Designing a nanobody against a Sesamum MULE transposase domain-containing protein

A tyrosine on a helix, offering both an aromatic face and a hydrogen-bonding hydroxyl, marks this site on the MULE transposase domain-containing protein from Sesamum. The binder is a nanobody, and each chain is numbered sequentially, not by an antibody scheme. All structures and outcomes here are computed predictions, plausible but untested by experiment.

Target sequence: MLEVSATEQYALLWDYADEIKRSNSGSTVILGTEQEGGQNMFDKFYVCLQALKLNFLNGCRPVICVDGCHLKGAYGGVLLSAVSIDPNNNFFPICYAVVMKEDKDTWDWFLTLLKMDLRVDECGPMNFISDK

Starting binder: QVQLQESGGGLVQAGGSLRLSCAASGSDFIILIMGWYRQAPGKEREFVAAIDIVGIANYADSVKGRFTISRDNAKNTVYLQMNSLKPEDTAVYYCAVAFFGEGPYAYWGQGTQVTVSS

Modelled complex:
């Protein structure tokens, strides 16, 4: 494997995550890796911007629609997304994740992070809607 | 074999504009993040801008408001629109990408020179 330098091996992912957190205090960026064949592989990526989270909590209905969309490509991942409905009945995006495949474990992972970010256990009843 | 091809650099007067492009090829994996770094002579490479797969972007403070990053997922290409250029923007600009499903390494382009004269 050709590397630019040891100090630059992870620069882009860390700089992206650090800059989001720096300029959007309260935002969550989670990078997950797993061992496959003795190598670490990116298999999970979650982003929830603080501004979107706050707008949901302050103005949207307590309804969250979740959906998975296969990304293009022979070895593509799945985009998991969460949206709500604002007072004008328009879809309002909250957060997203990219995972290797759509299954119970990846959905449990995504929904756990989403519930923690939105502090669902500190709010009143929340409805989750899915077509799965 | 991952290959990154930057273009669009050159010489421009202060206050001018340039648009950099970088096309990625050689992998079937999804590109999670695309970004730009720059390196002036005698200085360390520094972060400029990055954009994720859904279009969320962030910028270094020194370029915020002047530079705009965008990507075309169908072409696996990232762009950097640089407006209101200053002499301190003079550097070699490097494209970088991170793939989903591969190791956590960034892949780097060869760089393109941007020179801003006063």
């Amino acid at each position: 494997m050709l590397e630019v330098s040891a100090t630059e091996q992870y620069a882009l992912l860390w700089d992206y995550a650090d800059e989001i957190k720096r300029s959007n205090s309260g935002s969550t960026v989670i990078l997950g890796t797993e061992q496959e064949g003795g190598q670490n592989m990116f298999d999970k990526f979650y982003v929830c911007l603080q501004a979107l989270k706050l707008n949901f909590l302050n103005g949207c209905r307590p309804v969250i629609c979740v959906d998975g969309c296969h990304l293009k490509g022979a070895y593509g991942g799945v985009l998991l997304s969460a949206v709500s409905i604002d007072p004008n009945n328009n879809f309002f995006p909250i957060c997203y994740a990219v995972v290797m495949k759509e299954d119970k474990d990846t959905w449990d992972w995504f929904l756990t992070l989403l519930k923690m970010d939105l502090r669902v256990d500190e709010c009143g009843p929340m409805n989750f809607i899915s077509d799965k | 074999q991952v290959q990154l091809q930057e273009s669009g650099g050159g010489l421009v007067q202060a206050g001018g504009s340039l648009r950099l492009s970088c096309a990625a090829s050689g992998s079937d994996f999804i590109i999670l993040i695309m970004g730009w770094y720059r390196q002036a002579p005698g200085k360390e490479r520094e972060f400029v801008a990055a954009i994720d797969i859904v279009g969320i972007a962030n910028y270094a403070d020194s370029v915020k408001g002047r530079f705009t990053i965008s990507r075309d997922n169908a072409k696996n290409t990232v762009y950097l629109q640089m407006n209101s250029l200053k002499p301190e923007d003079t550097a070699v600009y490097y494209c970088a990408v991170a793939f989903f499903g591969e190791g956590p390494y960034a892949y780097w382009g060869q760089g393109t020179q941007v020179t801003v004269s006063s």

Each step edits the incumbent, the best design so far, and is compared with it. Edited residues always belong to the binder.

Step 1 is G101A, at a CDR3 glycine that makes a backbone hydrogen bond with target F42. Is this variant expected to keep, gain or lose binding?

Prediction: Likely to lose binding, so G101 stays. The variant has no reliable placement on the target, which leaves the cause uncertain.

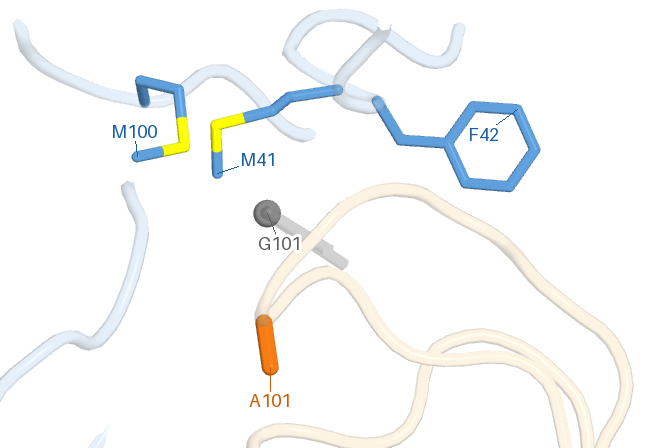
G101A, laid onto the earlier pose near target M41, F42 and M100, with the old side chain gray, the new one orange and target residues blue. Throughout, dashed lines are the polar contacts of just the one model drawn; the text goes by what most predictions agree on, which may be fewer bonds.

Step 2 is Y59V in CDR2, where the tyrosine only grazes target E19 and R22. What is the call: keep, cut or indifferent?

Prediction: Keep; modelled binding improves, and Y59V joins the incumbent. Valine is just as peripheral, but binder A50 now rests against target Y16, so any benefit is probably indirect.

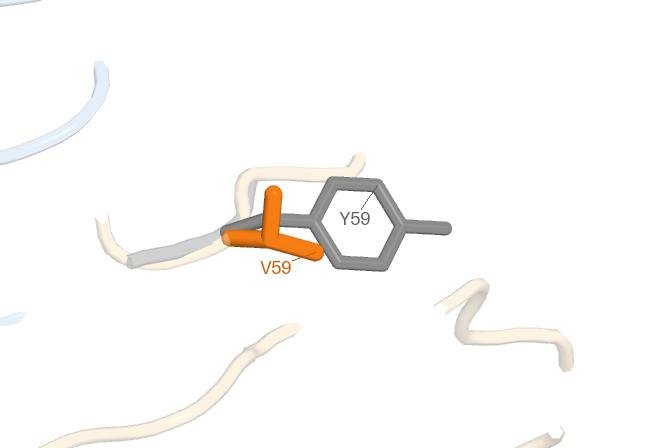
Y59V, with no target residue near enough to draw.

Step 3 is L32F, at a CDR1 leucine nestled against target F42, F45 and V98. Is the variant a weaker or stronger predicted partner?

Prediction: Weaker, it appears, and L32 stays. Phenylalanine retains target F45 and V98 but trades F42 for L13. The rigid ring may fit this hydrophobic patch less well than the smaller leucine.

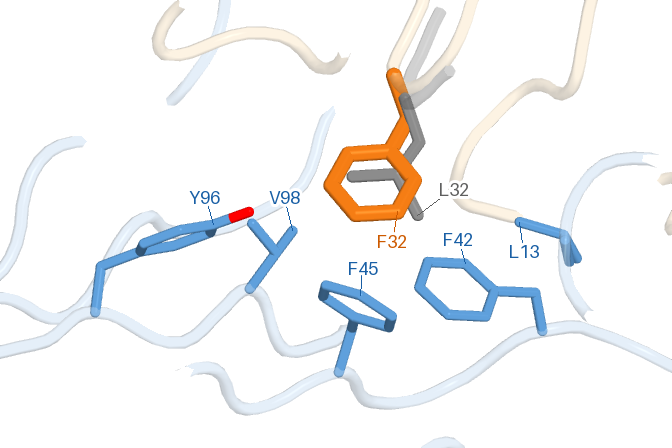
L32F among target L13, F42, F45, Y96 and V98.

Step 4 is I30T+I53L+N58V. In CDR1, I30 touches target L71 and G76. In CDR2, I53 touches target L71, while N58 lies against target E19 and hydrogen-bonds to S23. True or false: these edits would boost predicted affinity?

Prediction: True; computed affinity rises greatly, and all three are carried forward. T30 keeps its neighbors and adds a hydrogen bond to the backbone of target G76. L53 reaches target Y96 and V98 as well as L71. V58 gives up the bond to target S23 and sits against Y16, E19 and I20. Fuller nonpolar packing plausibly helps, but no single edit can take the credit.

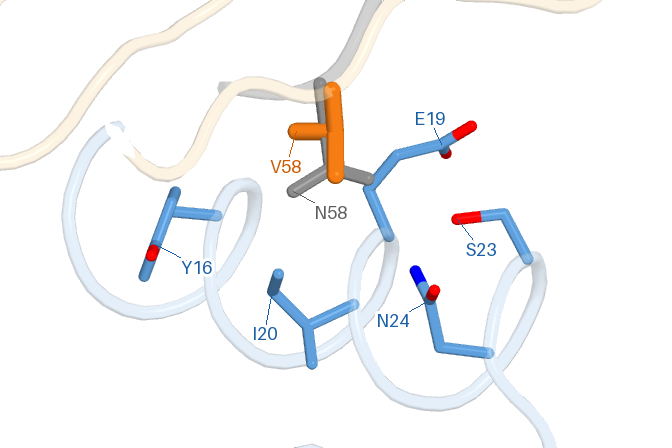
N58V beside target Y16, E19, I20 and S23.

Step 5 is V58L, lengthening the side chain that meets target Y16, E19 and I20. How would this binder fare relative to the incumbent?

Prediction: Likely worse, so V58 stays. Leucine meets the same residues, while binder F47 loses contact with target D15. The extra length may nudge the framework away from the helix.

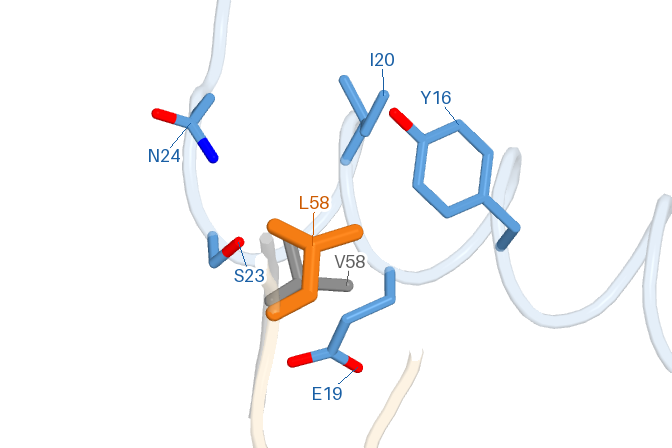
V58L beside target Y16, E19, I20 and S23.

Step 6 is F29T+I56G+V59I. F29 in CDR1 leans on target Y75, I56 in CDR2 contacts target L49 and Y96, and V59 skims target E19 and R22. Would one anticipate weaker binding than the incumbent's?

Prediction: Yes, weaker binding is anticipated, and the set is dropped. T29 only brushes the target loop from K72 to Y75, and I59 remains marginal. G56 gains a backbone hydrogen bond to target Y16 but has no side chain to pack. Lost hydrophobic contact is a likely cause, though the edits cannot be separated.

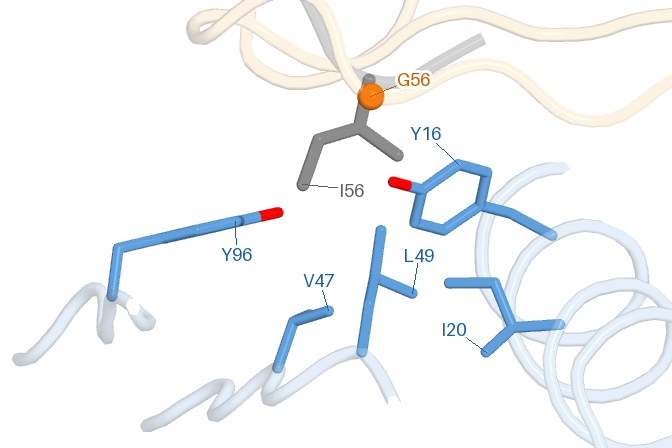
I56G with target Y16, I20, V47, L49 and Y96.

Step 7 is E102G, at a CDR3 glutamate with no lasting target contact. Is binding expected to hold, rise or fall?

Prediction: Likely to hold, and the incumbent stands. Glycine grazes target M41 and Y75, and binder F29 picks up target A74. The glutamate side chain apparently contributes little.

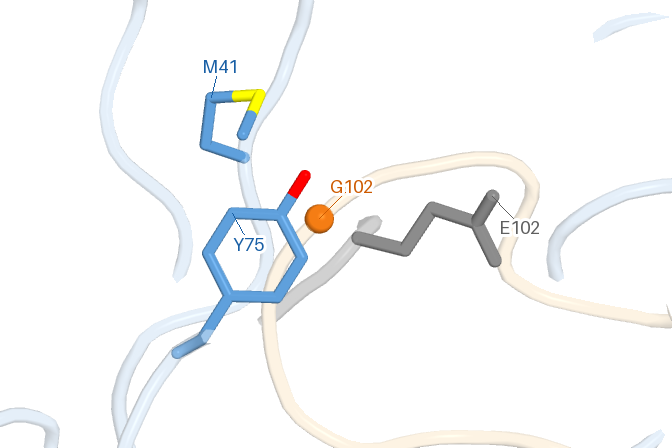
E102G near target M41 and Y75.

Step 8 is A106L, at a CDR3 alanine whose backbone hydrogen-bonds with that of target Q9. Keep, cut or indifferent?

Prediction: Keep; computed binding improves, and A106L enters the incumbent. In place of that bond, leucine lies against target E8, Q9 and L12. Elsewhere, binder F29 gains target G73 and A74, binder L32 gains target L13, and binder F100 loses target D43 and V99. Leucine probably covers helix surface that alanine cannot reach.

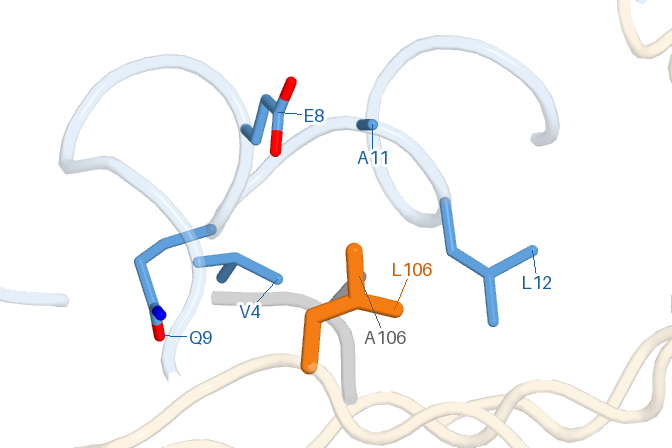
A106L with target V4, E8, Q9, A11 and L12.

Step 9 is G35L, at a CDR1 glycine in faint contact with target L12. Does this make a weaker or stronger predicted partner?

Prediction: Much weaker, it appears, so G35 stays. Leucine itself hardly engages target L12. Despite some gains elsewhere, binder I33 loses target L12 and F45, and binder L32 loses target L13. Bulk here seems to disturb the neighboring hydrophobic contacts.

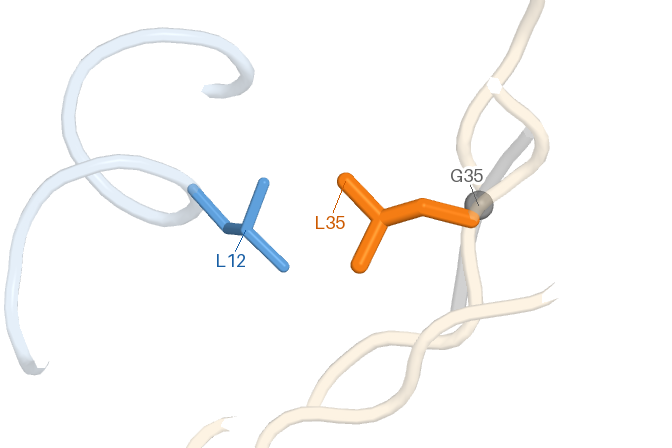
G35L beside target L12.

Step 10 is E102I, at a glutamate that now rests on target Y75. True or false: this would raise predicted affinity?

Prediction: False; modelled affinity stays level, and E102 remains. Isoleucine contacts target M41 instead, while binder F29 and T30 rearrange their contacts with the target loop. Together with E102G, this suggests a tolerant position.

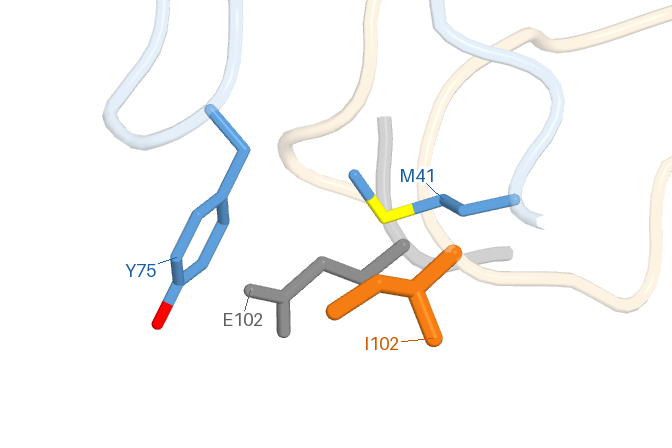
E102I near target M41 and Y75.

Step 11 is F99T, at a CDR3 phenylalanine that just reaches target L13. How would the variant fare against the incumbent?

Prediction: Likely on par, and it is not adopted. Threonine makes no persistent contact, and a few contacts with target G73, A74 and Y75 lapse elsewhere. The ring seems to add little to the interface.

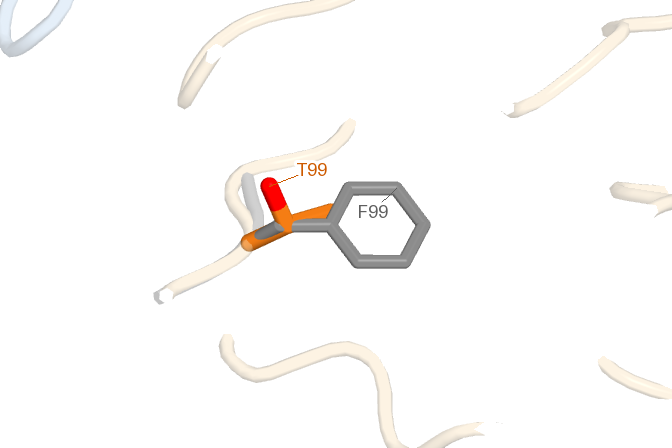
F99T, with no target residue within drawing range.

Step 12 is G101E. In this incumbent, the glycine only skirts target M41, F42, Y75 and M100. Would one anticipate poorer binding?

Prediction: No, comparable binding is anticipated, and G101 is retained. Glutamate brushes target Y75 and G76. Binder P104 gains target Y10, L13 and F42, perhaps offsetting binder L32's loss of target F42 and F45. Glycine is thus not always required here; G101A may differ because it is made in a design where this backbone bonds to target F42.

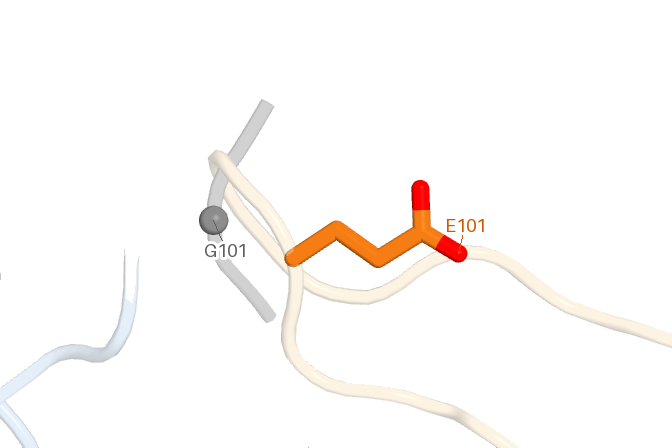
G101E, with the old binder laid onto the new pose and no target residue close enough to show.

Step 13 is T30R. The threonine touches target L71 and hydrogen-bonds to the backbone of K72. Is the variant expected to keep, gain or lose binding?

Prediction: Likely to keep it, and T30 stays. Arginine lies on target Y75, which binder F29 releases, and framework R45 forms a salt bridge with target E8. The gains and losses may roughly cancel.

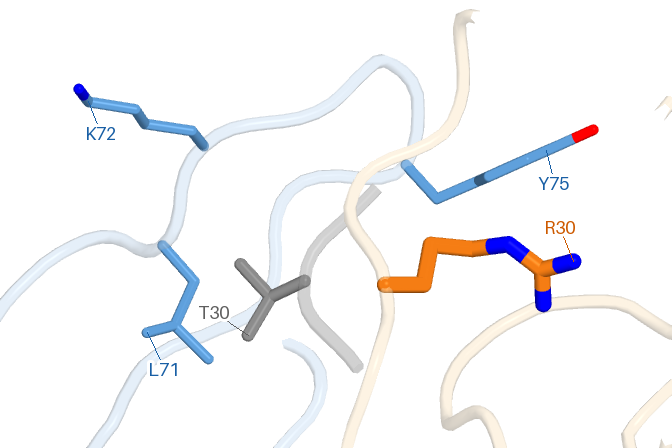
T30R with target L71, K72 and Y75.

Step 14 is D52I+L53P+L106Y. D52 in CDR2 touches and hydrogen-bonds to target Y16 and Y96. L53 meets target L71, Y96 and V98, and L106 meets target E8, Q9 and L12. What is the call: keep, cut or indifferent?

Prediction: Cut; modelled binding worsens sharply. I52 still touches the tyrosines, but its side chain cannot bond to their hydroxyls. P53 retains only target Y96, Y106 retains only target Q9, and binder F29 leaves the target loop. Both polar and nonpolar losses probably matter, in unknown shares.

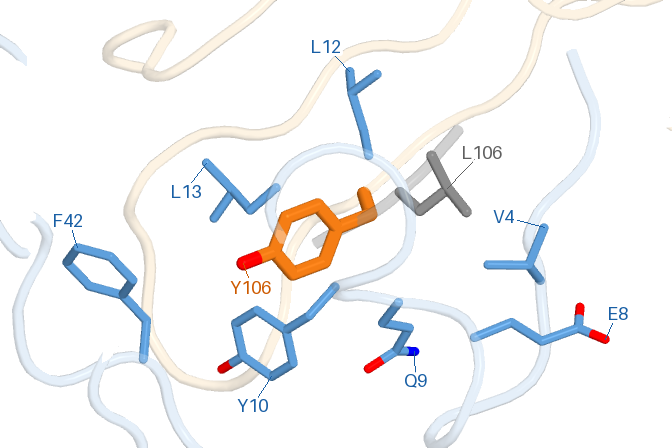
L106Y with target E8, Q9, Y10, L12 and L13.

Step 15 is V59Y, restoring the original tyrosine where valine grazes target E19 and R22. Is this a weaker or stronger predicted partner?

Prediction: Apparently neither, so V59 stays. Tyrosine makes the same glancing contacts. Valine's advantage in step 2 does not recur in this background, and the contacts do not explain why.

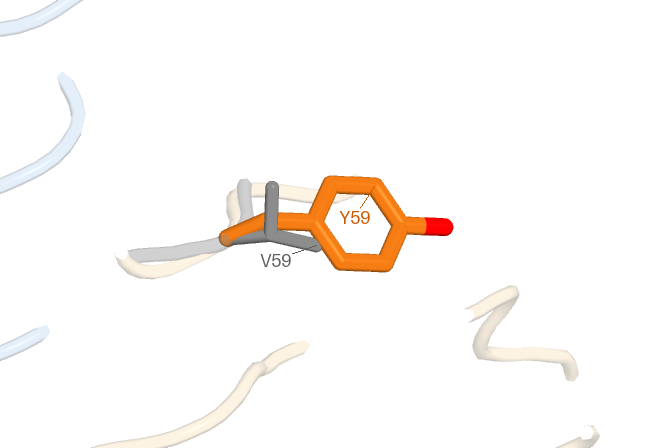
V59Y, with no target residue near enough to appear.

Step 16 is G35F+L53R+Y107F. G35 scarcely reaches target L12, L53 sits against target L71, Y96 and V98, and Y107 in CDR3 has no stable target contact. True or false: these edits would boost predicted affinity?

Prediction: False; computed affinity falls steeply, and the incumbent stands. No dependable bound arrangement emerges, so new contacts cannot be read. Bulk at position 35 echoes G35L, and arginine would bring charge into a nonpolar patch, but neither explanation is isolated.

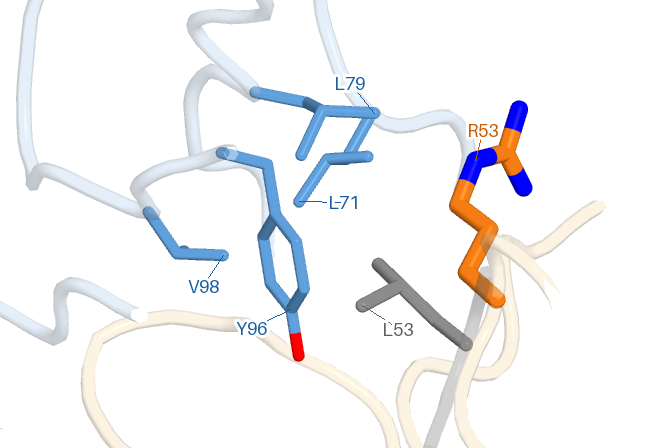
L53R with target L71, L79, Y96 and V98.

The best design overall is the incumbent from step 8, carrying I30T+I53L+N58V+Y59V+A106L. It is predicted to bind far better than the start, with a confidently modelled interface.

Final binder: QVQLQESGGGLVQAGGSLRLSCAASGSDFTILIMGWYRQAPGKEREFVAAIDLVGIAVVADSVKGRFTISRDNAKNTVYLQMNSLKPEDTAVYYCAVAFFGEGPYLYWGQGTQVTVSS

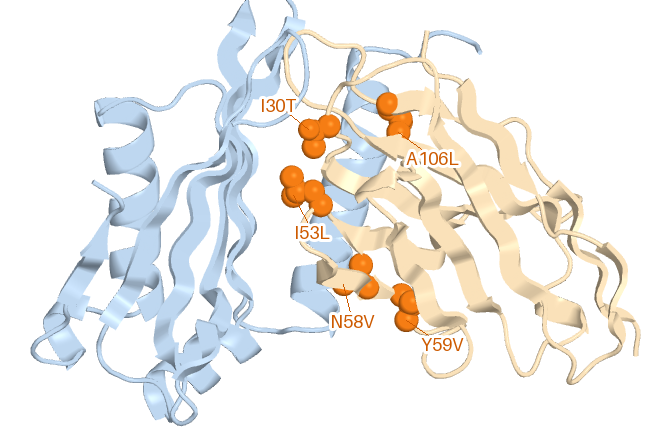
The final complex, with the target pale blue, the binder pale orange and side chains that differ from the start as orange spheres.

The predictions favor a binder that covers this target's hydrophobic surface with well-fitted aliphatic side chains: L32 against target L13, F42, F45 and V98; L53 against target L71, Y96 and V98; V58 against target Y16, E19 and I20; and L106 against target E8, Q9 and L12. Binder I33, I56, F100 and Y105 extend that packing. Among polar contacts, binder D52 hydrogen-bonds to target Y16 and Y96, binder Y37 bonds to target D15, and binder D61 pairs with target R22, though none is tested alone. Binder positions 30, 99 and 102 tolerate the replacements tried, while results at 59 and 101 vary from one setting to another.

The predictions disfavor bulk at binder G35 and enlarging L32 to phenylalanine or V58 to leucine. On the less direct evidence of combined edits, they also favor keeping hydrophobic side chains at 29 and 56, a hydrogen-bond acceptor at 52 and leucine over tyrosine at 106, and avoiding proline or arginine at 53.